A nanobody against a bacterial ABM domain-containing protein

The surface this nanobody covers on its target, a bacterial ABM domain-containing protein, consists mostly of loops, with a few helical residues. It mixes charged side chains and accessible backbone with proline and aromatic rings. All structures and outcomes described here are computed predictions, and none comes from an experiment.

Target sequence: MDIPAGAIVREWSALVETARVDEYLTFMRDTTYDRYVAIDGNLGTHIHSRDLGDGRTEVRVLSHWRDEAAIRAFAGYDIQRPISYPDDDEFLLEHPQPVRHWTLR

Starting nanobody: QVQLQESGGGLVQPGGSLRLSCAASGSDLKKYTVGWYRQVPGKERELVATITYRGKTDFADSARGRFTISRGNAKNTVYLQMNNLKPEDTAVYYCWSQLPGFPRDETWGQGTQVTVSS

Computed backbone of the complex, before any changes:
């Protein structure tokens, strides 16, 4: 099913060591992904990776949300701040950029 | 169920310094990501600084280089040291905490006024 126009796309990304990306993705599935898809107003969530070729891999989480209120109920007041999870400091090579939000047209 | 209380606000001249304190009760702040937001009337609260439960810090561009954030774990307190204050730093400053992995477990203090004027 297509996600309706006007939905909000939430984009989070970060860098991890390529050698540890599978371990990190297992961590994300166990701590984060199932919570995303269970939240009222989440319309779908996908995790992507891109090997940069220099020992680093970019991981991206794209999630679709009915509206901003659903995102606030998930992420708290400041939806642009990347959510802190246990052990992120162990895996992330640098602080994640502010979370970007897009309107689906 | 952490409760947060700010202190240390006040009136200061441009170029001056203030140290804000955020004292917690009801739970141990070392388990939380803690930060400071500020709000000018009529605008949304904006992030100033955060410190993760493992001690990693981050700052808004407007604060980077002038402000520092630290934990006093023995006193269950987080501090914001603000140096070289400017009139645009005038705002109500709120302490904020969020449990890692549970973003809805989010708590705000009542705020402390910082006024920077000559």
């Amino acid at each position: 099913m297509d996600i309706p126009a006007g939905a909000i796309v939430r984009e989070w990304s970060a860098l991890v060591e390529t050698a540890r990306v599978d371990e990190y993705l297992t961590f994300m599935r166990d701590t984060t992904y199932d919570r995303y898809v269970a939240i009222d107003g989440n319309l779908g969530t996908h995790i992507h990776s891109r090997d940069l070729g220099d020992g680093r891999t970019e991981v991206r989480v794209l999630s679709h949300w009915r509206d901003e209120a659903a995102i606030r109920a998930f992420a708290g007041y400041d939806i642009q701040r990347p959510i802190s999870y246990p052990d992120d400091d162990e895996f992330l090579l640098e602080h994640p950029q502010p979370v970007r939000h897009w309107t689906l047209r | 169920q952490v409760q947060l209380q700010e202190s240390g606000g006040g009136l200061v001249q441009p170029g001056g310094s203030l140290r804000l304190s955020c004292a917690a009760s009801g739970s141990d702040l070392k388990k939380y990501t803690v930060g400071w937001y500020r709000q000018v009337p009529g605008k949304e609260r904006e992030l100033v600084a955060t410190i993760t439960y493992r001690g990693k810090t981050d700052f808004a561009d407007s604060a980077r280089g002038r402000f520092t954030i630290s934990r006093g774990n023995a006193k269950n307190t987080v501090y914001l040291q603000m140096n070289n204050l400017k009139p645009e730093d005038t705002a109500v400053y709120y302490c904020w905490s969020q449990l890692p992995g549970f973003p809805r477990d989010e708590t705000w203090g009542q705020g402390t006024q910082v006024t920077v004027s000559s």

Residues are numbered sequentially along each chain, without an antibody scheme. At the start, the binder's CDR2 loop meets target Pro86, Asp89 and His95, while its CDR3 loop lies mainly along the stretch from target Ala73 to Pro86. Framework residues cover target Tyr77, Asp78 and Arg81. Each round makes replacements in the working design, the best nanobody so far.

Round 1. In p.Phe102Leu/p.Glu106Asn, both replacements fall in CDR3. Phe102 grazes target Arg35, while Glu106 rests against target Gly76 and hydrogen-bonds to the backbone of Tyr77. According to the prediction, the variant binds worse than the working design and is set aside. No reliable bound arrangement emerges, but the shorter asparagine may fail to reach that backbone.

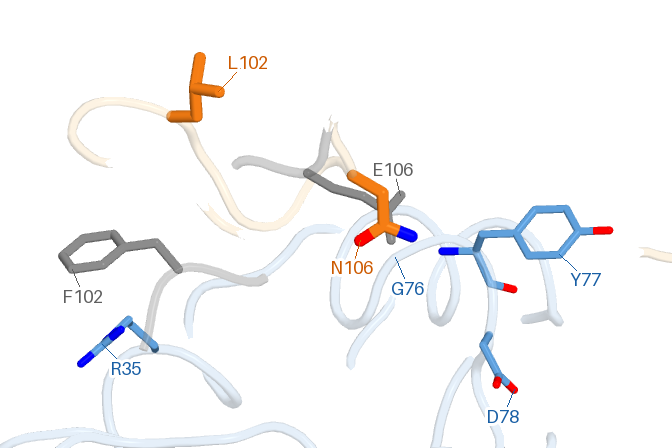
Overlay of p.Phe102Leu/p.Glu106Asn on the earlier pose, with old side chains gray, new ones orange, and target Arg35, Gly76, Tyr77 and Asp78 blue. Each close-up shows one of several predicted models, with close polar atoms joined by dashes; only those that persist from model to model count as bonds in the text.

Round 2. The pair p.Thr52Gln/p.Pro103Ile alters a CDR2 threonine hydrogen-bonded to target Asp89 and a CDR3 proline nestled against target Phe74, Ala75 and Ile83. With these replacements, the modelled complex seems more loosely bound, and neither is kept. The new contacts are uncertain. Glutamine may be too long for the hydrogen bond, or the loop may need proline's rigidity.

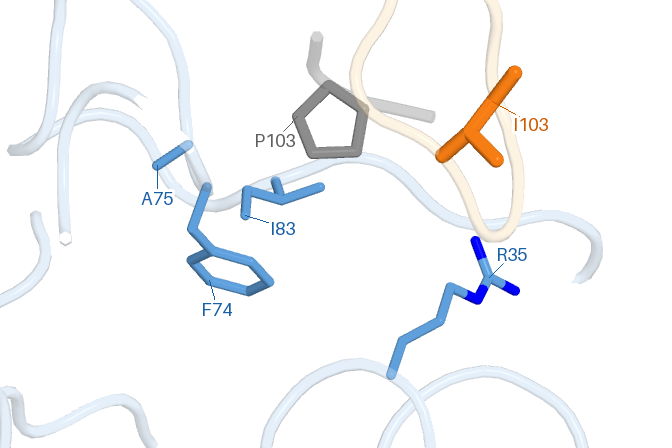
Overlay of p.Pro103Ile near target Phe74, Ala75 and Ile83.

Round 3. Within CDR2, p.Thr50Phe/p.Lys56Arg replaces a threonine that brushes target Arg81 and a lysine lying against target Asp89. The pair is expected to weaken the complex and is dropped. The variant cannot be placed with confidence. Both side chains grow, so crowding is a possible cause.

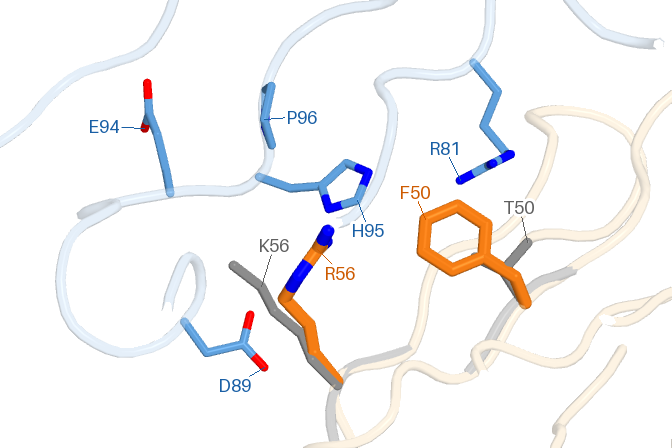
Overlay of p.Thr50Phe/p.Lys56Arg near target Arg81, Asp89 and His95.

Round 4. Also in CDR2, p.Tyr53Thr/p.Asp58Met changes the residues resting on target Pro86 and His95, respectively. According to the prediction, the variant binds about as well as the working design, which stays in place. Thr53 hydrogen-bonds to target Asp89, and Met58 lies against target Pro82, His95 and Pro98. Binder Thr50, Arg54 and Lys56 gain hydrogen bonds, while binder Leu47, Lys56 and Glu106 lose packing contacts. The gains and losses may cancel.

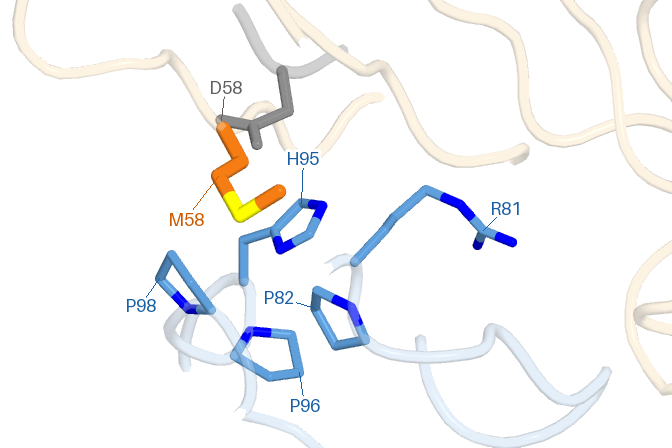
The p.Asp58Met site with target Pro82, His95 and Pro98.

Round 5. In p.Thr50Ile/p.Arg104His, the CDR2 threonine near target Arg81 changes along with a CDR3 arginine that leans on target Ala73. With this pair, the computed complex seems more loosely bound, so the working design stands. No dependable structure shows why, although a lost hydroxyl at position 50 or a shorter reach at 104 could contribute.

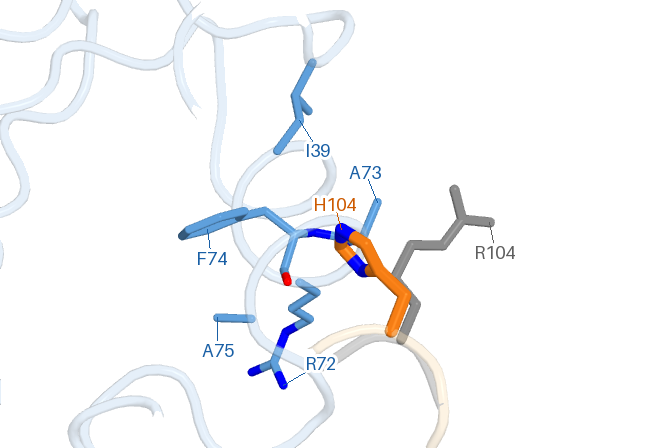
Overlay of p.Arg104His near target Arg72, Ala73 and Phe74.

Round 6. The replacements p.Tyr53Phe/p.Arg54Ser affect CDR2 neighbours that touch target Pro86 and Asp89, respectively. They are expected to weaken the complex and are not retained. One removes a hydroxyl and the other a long, positively charged side chain, but without a trustworthy pose the contacts cannot explain the result.

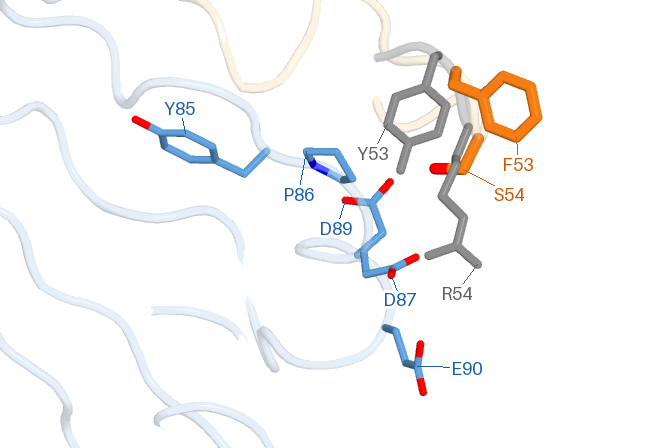
Overlay of p.Tyr53Phe/p.Arg54Ser near target Tyr85, Pro86 and Asp89.

Round 7. The pair p.Arg54Ser/p.Pro103Phe replaces the CDR2 arginine beside target Asp89 and the CDR3 proline against target Phe74, Ala75 and Ile83. The variant is predicted to bind worse than the working design and is discarded. Its placement is unresolved, though a phenyl ring may be too bulky for the space proline occupies.

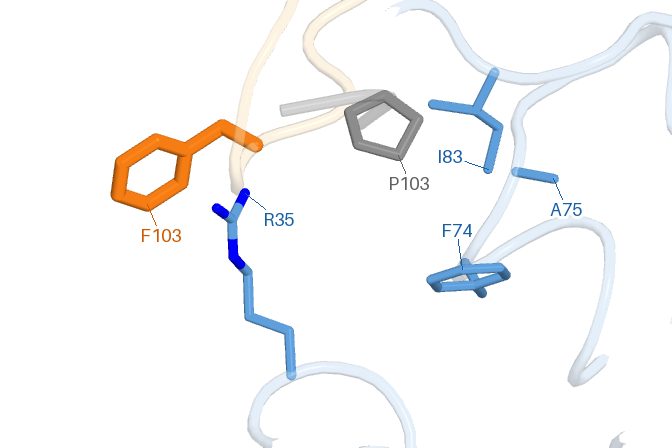
Overlay of p.Pro103Phe near target Phe74, Ala75 and Ile83.

Round 8. In CDR3, p.Phe102Asp/p.Glu106Asn exchanges the ring that skims target Arg35 and the glutamate that contacts target Gly76 and the Tyr77 backbone. With these replacements, the predicted complex seems looser, and neither is carried forward. No salt bridge to Arg35 can be established from the uncertain pose. Sharing Asn106 with round 1 casts suspicion on that replacement, but both variants also lose the aromatic ring at 102.

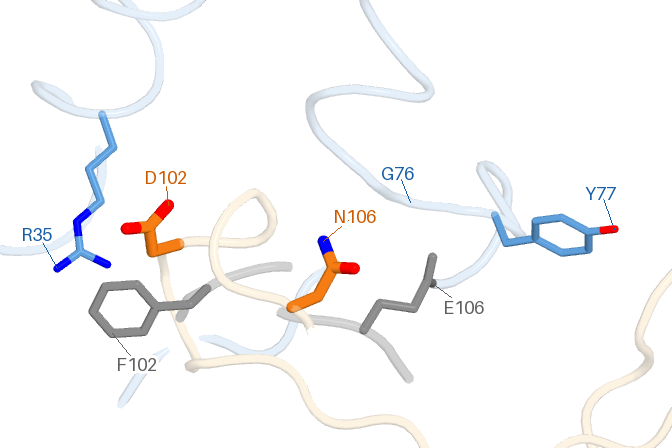
The p.Phe102Asp/p.Glu106Asn sites with target Arg35, Gly76 and Tyr77.

Round 9. The pair p.Arg54Ser/p.Pro103Val again changes the arginine beside target Asp89 and the proline against target Phe74, Ala75 and Ile83. It is expected to weaken the complex and is set aside, with its contacts undetermined. Three different hydrophobic substitutes for Pro103 have now appeared in poorer variants. This suggests that proline's shape matters, although each came with a second replacement.

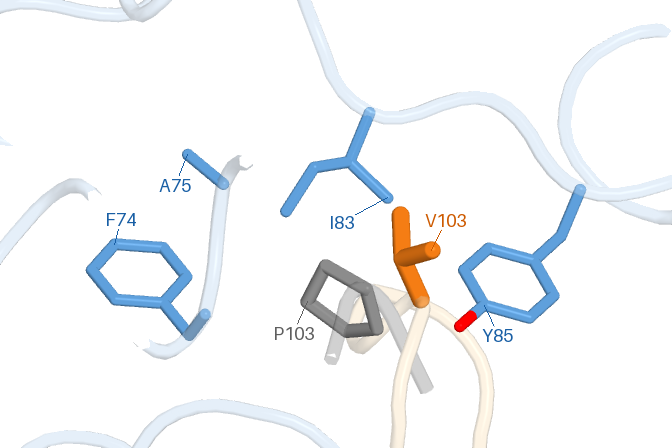
The p.Pro103Val site with target Phe74, Ala75, Ile83 and Tyr85.

Round 10. Both parts of p.Trp96Tyr/p.Gly101Thr lie in CDR3. Trp96 lies against target Arg81, and the Gly101 backbone hydrogen-bonds to target Arg35 and to the backbone of target Ser84. According to the prediction, the variant binds worse, so the working design remains. No convincing pose is found. Threonine may resist a backbone conformation open to glycine, and tyrosine offers arginine a smaller aromatic face.

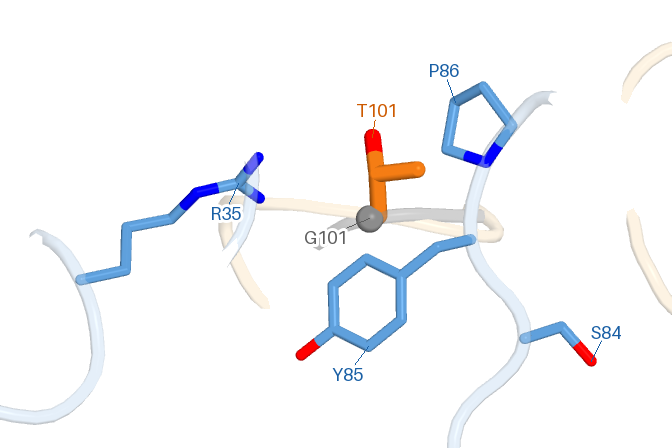
Overlay of p.Gly101Thr near target Arg35, Ser84, Tyr85 and Pro86.

Round 11. In p.Thr33Tyr/p.Lys56Arg, a CDR1 threonine in faint contact with target Arg81 and Ser84 changes together with the CDR2 lysine on target Asp89. With this pair, the modelled complex seems less tightly bound, and the variant is dropped. Its geometry is uncertain. Arginine preserves the charge at 56, so here, as in round 3, added bulk at either site may be responsible.

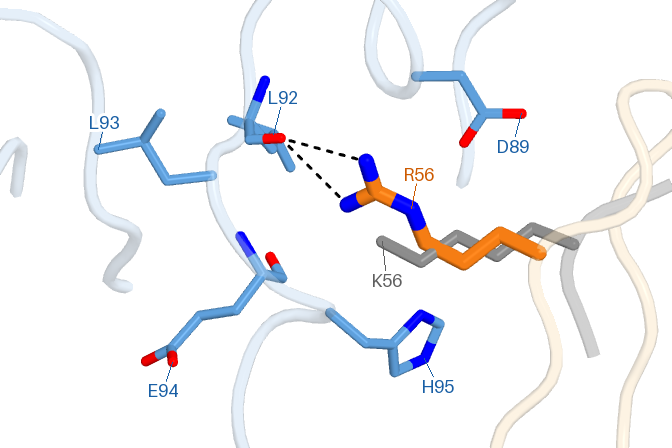
The p.Lys56Arg site with target Asp89, Leu93, Glu94 and His95.

Round 12. The pair p.Thr33Ser/p.Pro100Phe trims the same threonine near target Arg81 and Ser84 and replaces a CDR3 proline seated on target Tyr85 and Pro86. It is expected to weaken the complex and is not kept. New contacts cannot be assigned, but losing proline could disturb both the close fit between rings and the adjacent backbone bonds of binder Gly101.

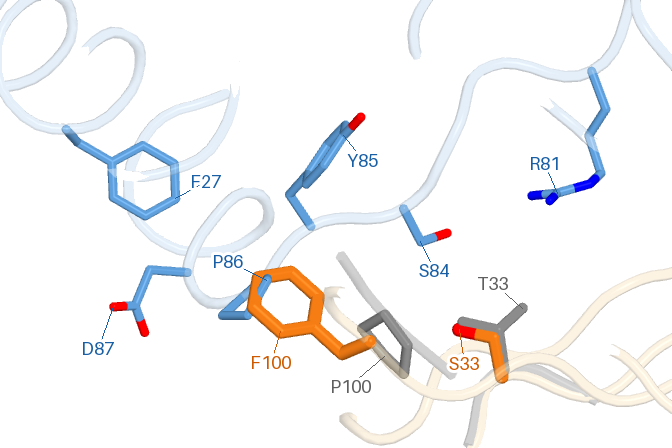
Overlay of p.Thr33Ser/p.Pro100Phe near target Arg81, Ser84, Tyr85 and Pro86.

Round 13. The combination p.Arg54Ser/p.Phe102Leu alters the CDR2 contact with target Asp89 and the glancing CDR3 contact with target Arg35. The prediction has this variant binding worse than the working design, which is still the starting nanobody. There is no reliable pose to interpret. Every variant lacking an aromatic residue at 102 has fared poorly, but none isolates that change.

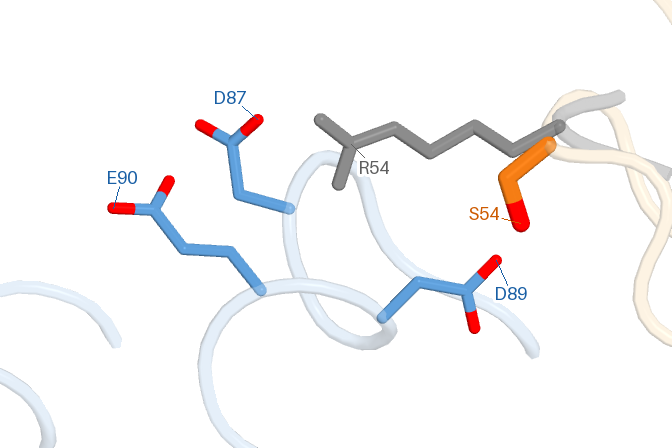
Overlay of p.Arg54Ser near target Asp87, Asp89 and Glu90.

Round 14. In p.Tyr53Thr/p.Phe102Tyr, the CDR2 ring resting on target Pro86 is removed, and the CDR3 ring near target Arg35 gains a hydroxyl. With these replacements, the computed complex seems more tightly bound, and the variant becomes the working design. Thr53 has no persistent target contact, and Tyr102 still only grazes Arg35, so the contacts do not explain the gain. An effect on loop conformation is possible.

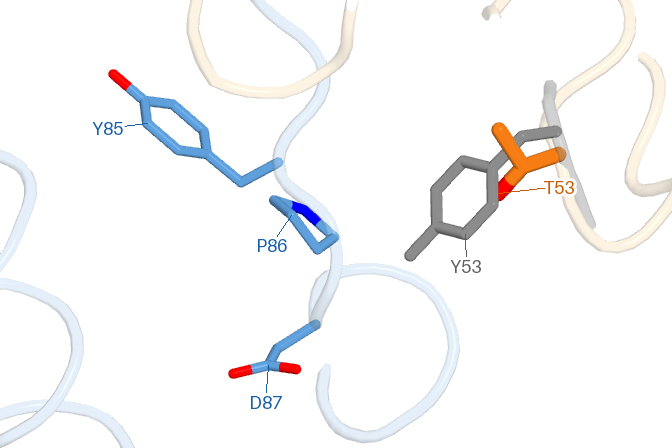
The p.Tyr53Thr site with target Tyr85, Pro86 and Asp87.

Round 15. On this new background, p.Arg54Ser/p.Asp58Leu replaces the CDR2 residues lying against target Asp89 and His95. The pair is expected to strengthen the complex and joins the working design. Ser54 hydrogen-bonds to target Asp89 through both backbone and side chain, while Leu58 covers target His95 and Pro98. Binder Thr50 gains a hydrogen bond to target His95, and binder Lys56 reaches target Glu94. A nonpolar side chain plausibly suits the histidine and proline rings, which Met58 also reaches in round 4, though without a net gain. Ser54 appears in four poorer variants as well, so any benefit from it probably depends on its context.

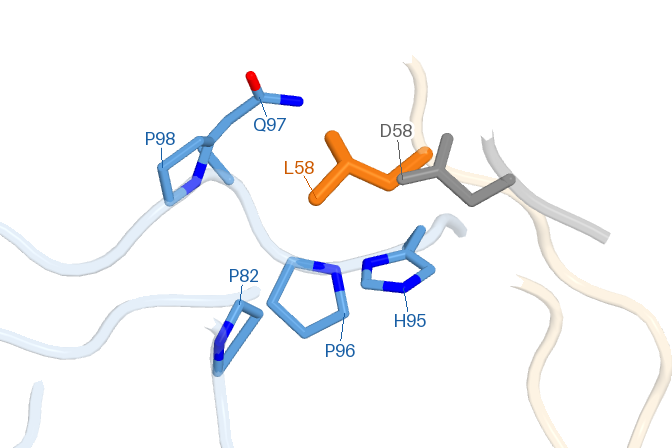
The p.Asp58Leu site with target Pro82, His95 and Pro98.

Round 16. The pair p.Thr33Ala/p.Thr53Met changes two lightly engaged threonines, one in CDR1 near target Arg81 and Ser84, the other in CDR2 and now just reaching target Asp89. According to the prediction, the variant binds better than the working design and succeeds it. Met53 lies against target Asp89 and hydrogen-bonds to it through its own backbone, while Ala33 only brushes target Ser84. New hydrogen bonds also link binder Tyr37 to target Arg81 and binder Gln98 to the backbone of target Ser84. The smaller alanine may let the surfaces settle together as methionine adds contact, but their contributions cannot be separated.

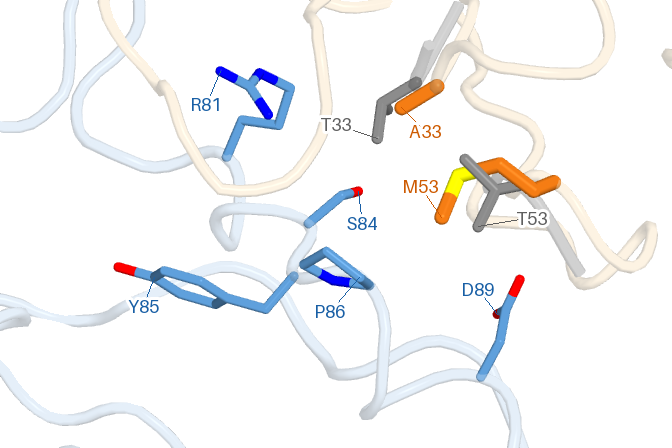
The p.Thr33Ala/p.Thr53Met sites with target Arg81, Ser84 and Asp89.

The best design overall comes from round 16 and carries p.Thr33Ala/p.Tyr53Met/p.Arg54Ser/p.Asp58Leu/p.Phe102Tyr relative to the start. It is predicted to bind far better than the starting nanobody, with moderate confidence in the modelled interface.

Final nanobody: QVQLQESGGGLVQPGGSLRLSCAASGSDLKKYAVGWYRQVPGKERELVATITMSGKTLFADSARGRFTISRGNAKNTVYLQMNNLKPEDTAVYYCWSQLPGYPRDETWGQGTQVTVSS

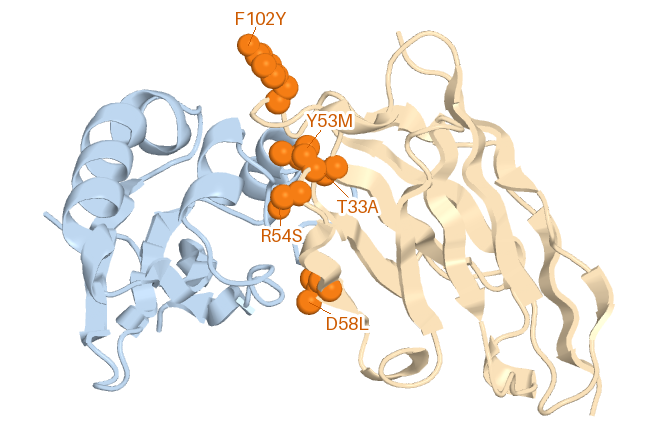
The whole final complex, with the target pale blue, the binder pale orange and side chains that differ from the start as orange spheres.

The predictions favor a CDR2 that surrounds target Asp89 with hydrogen-bond donors: small hydroxyl side chains at binder positions 52 and 54, the backbone at 53 and 54, and a lysine at 56 that forms a salt bridge. Methionine at 53 adds packing. Nearby, target His95 is met by the hydroxyl of binder Thr50 and by nonpolar Leu58, which also covers target Pro82 and Pro98.

In CDR3, the favored designs keep compact prolines at 100 and 103 against the target's nonpolar groups, with Gly101 paired to the backbone of target Ser84. Aromatic Trp96 and polar Gln98 engage target Arg81, Arg104 rests on target Ala73, and Glu106 reaches the backbone of target Tyr77. The framework, never varied here, holds target Tyr77 with Arg45 and Trp108, and target Asp78 and Arg81 with Tyr37.

The predictions also favor alanine at binder position 33 and an aromatic ring at 102. They argue against added bulk at 33, 50, 52 or 56, against shortening Glu106, and against replacing the CDR3 prolines or glycine. Because every replacement is made alongside another, these preferences are firmer for the combinations than for any single position.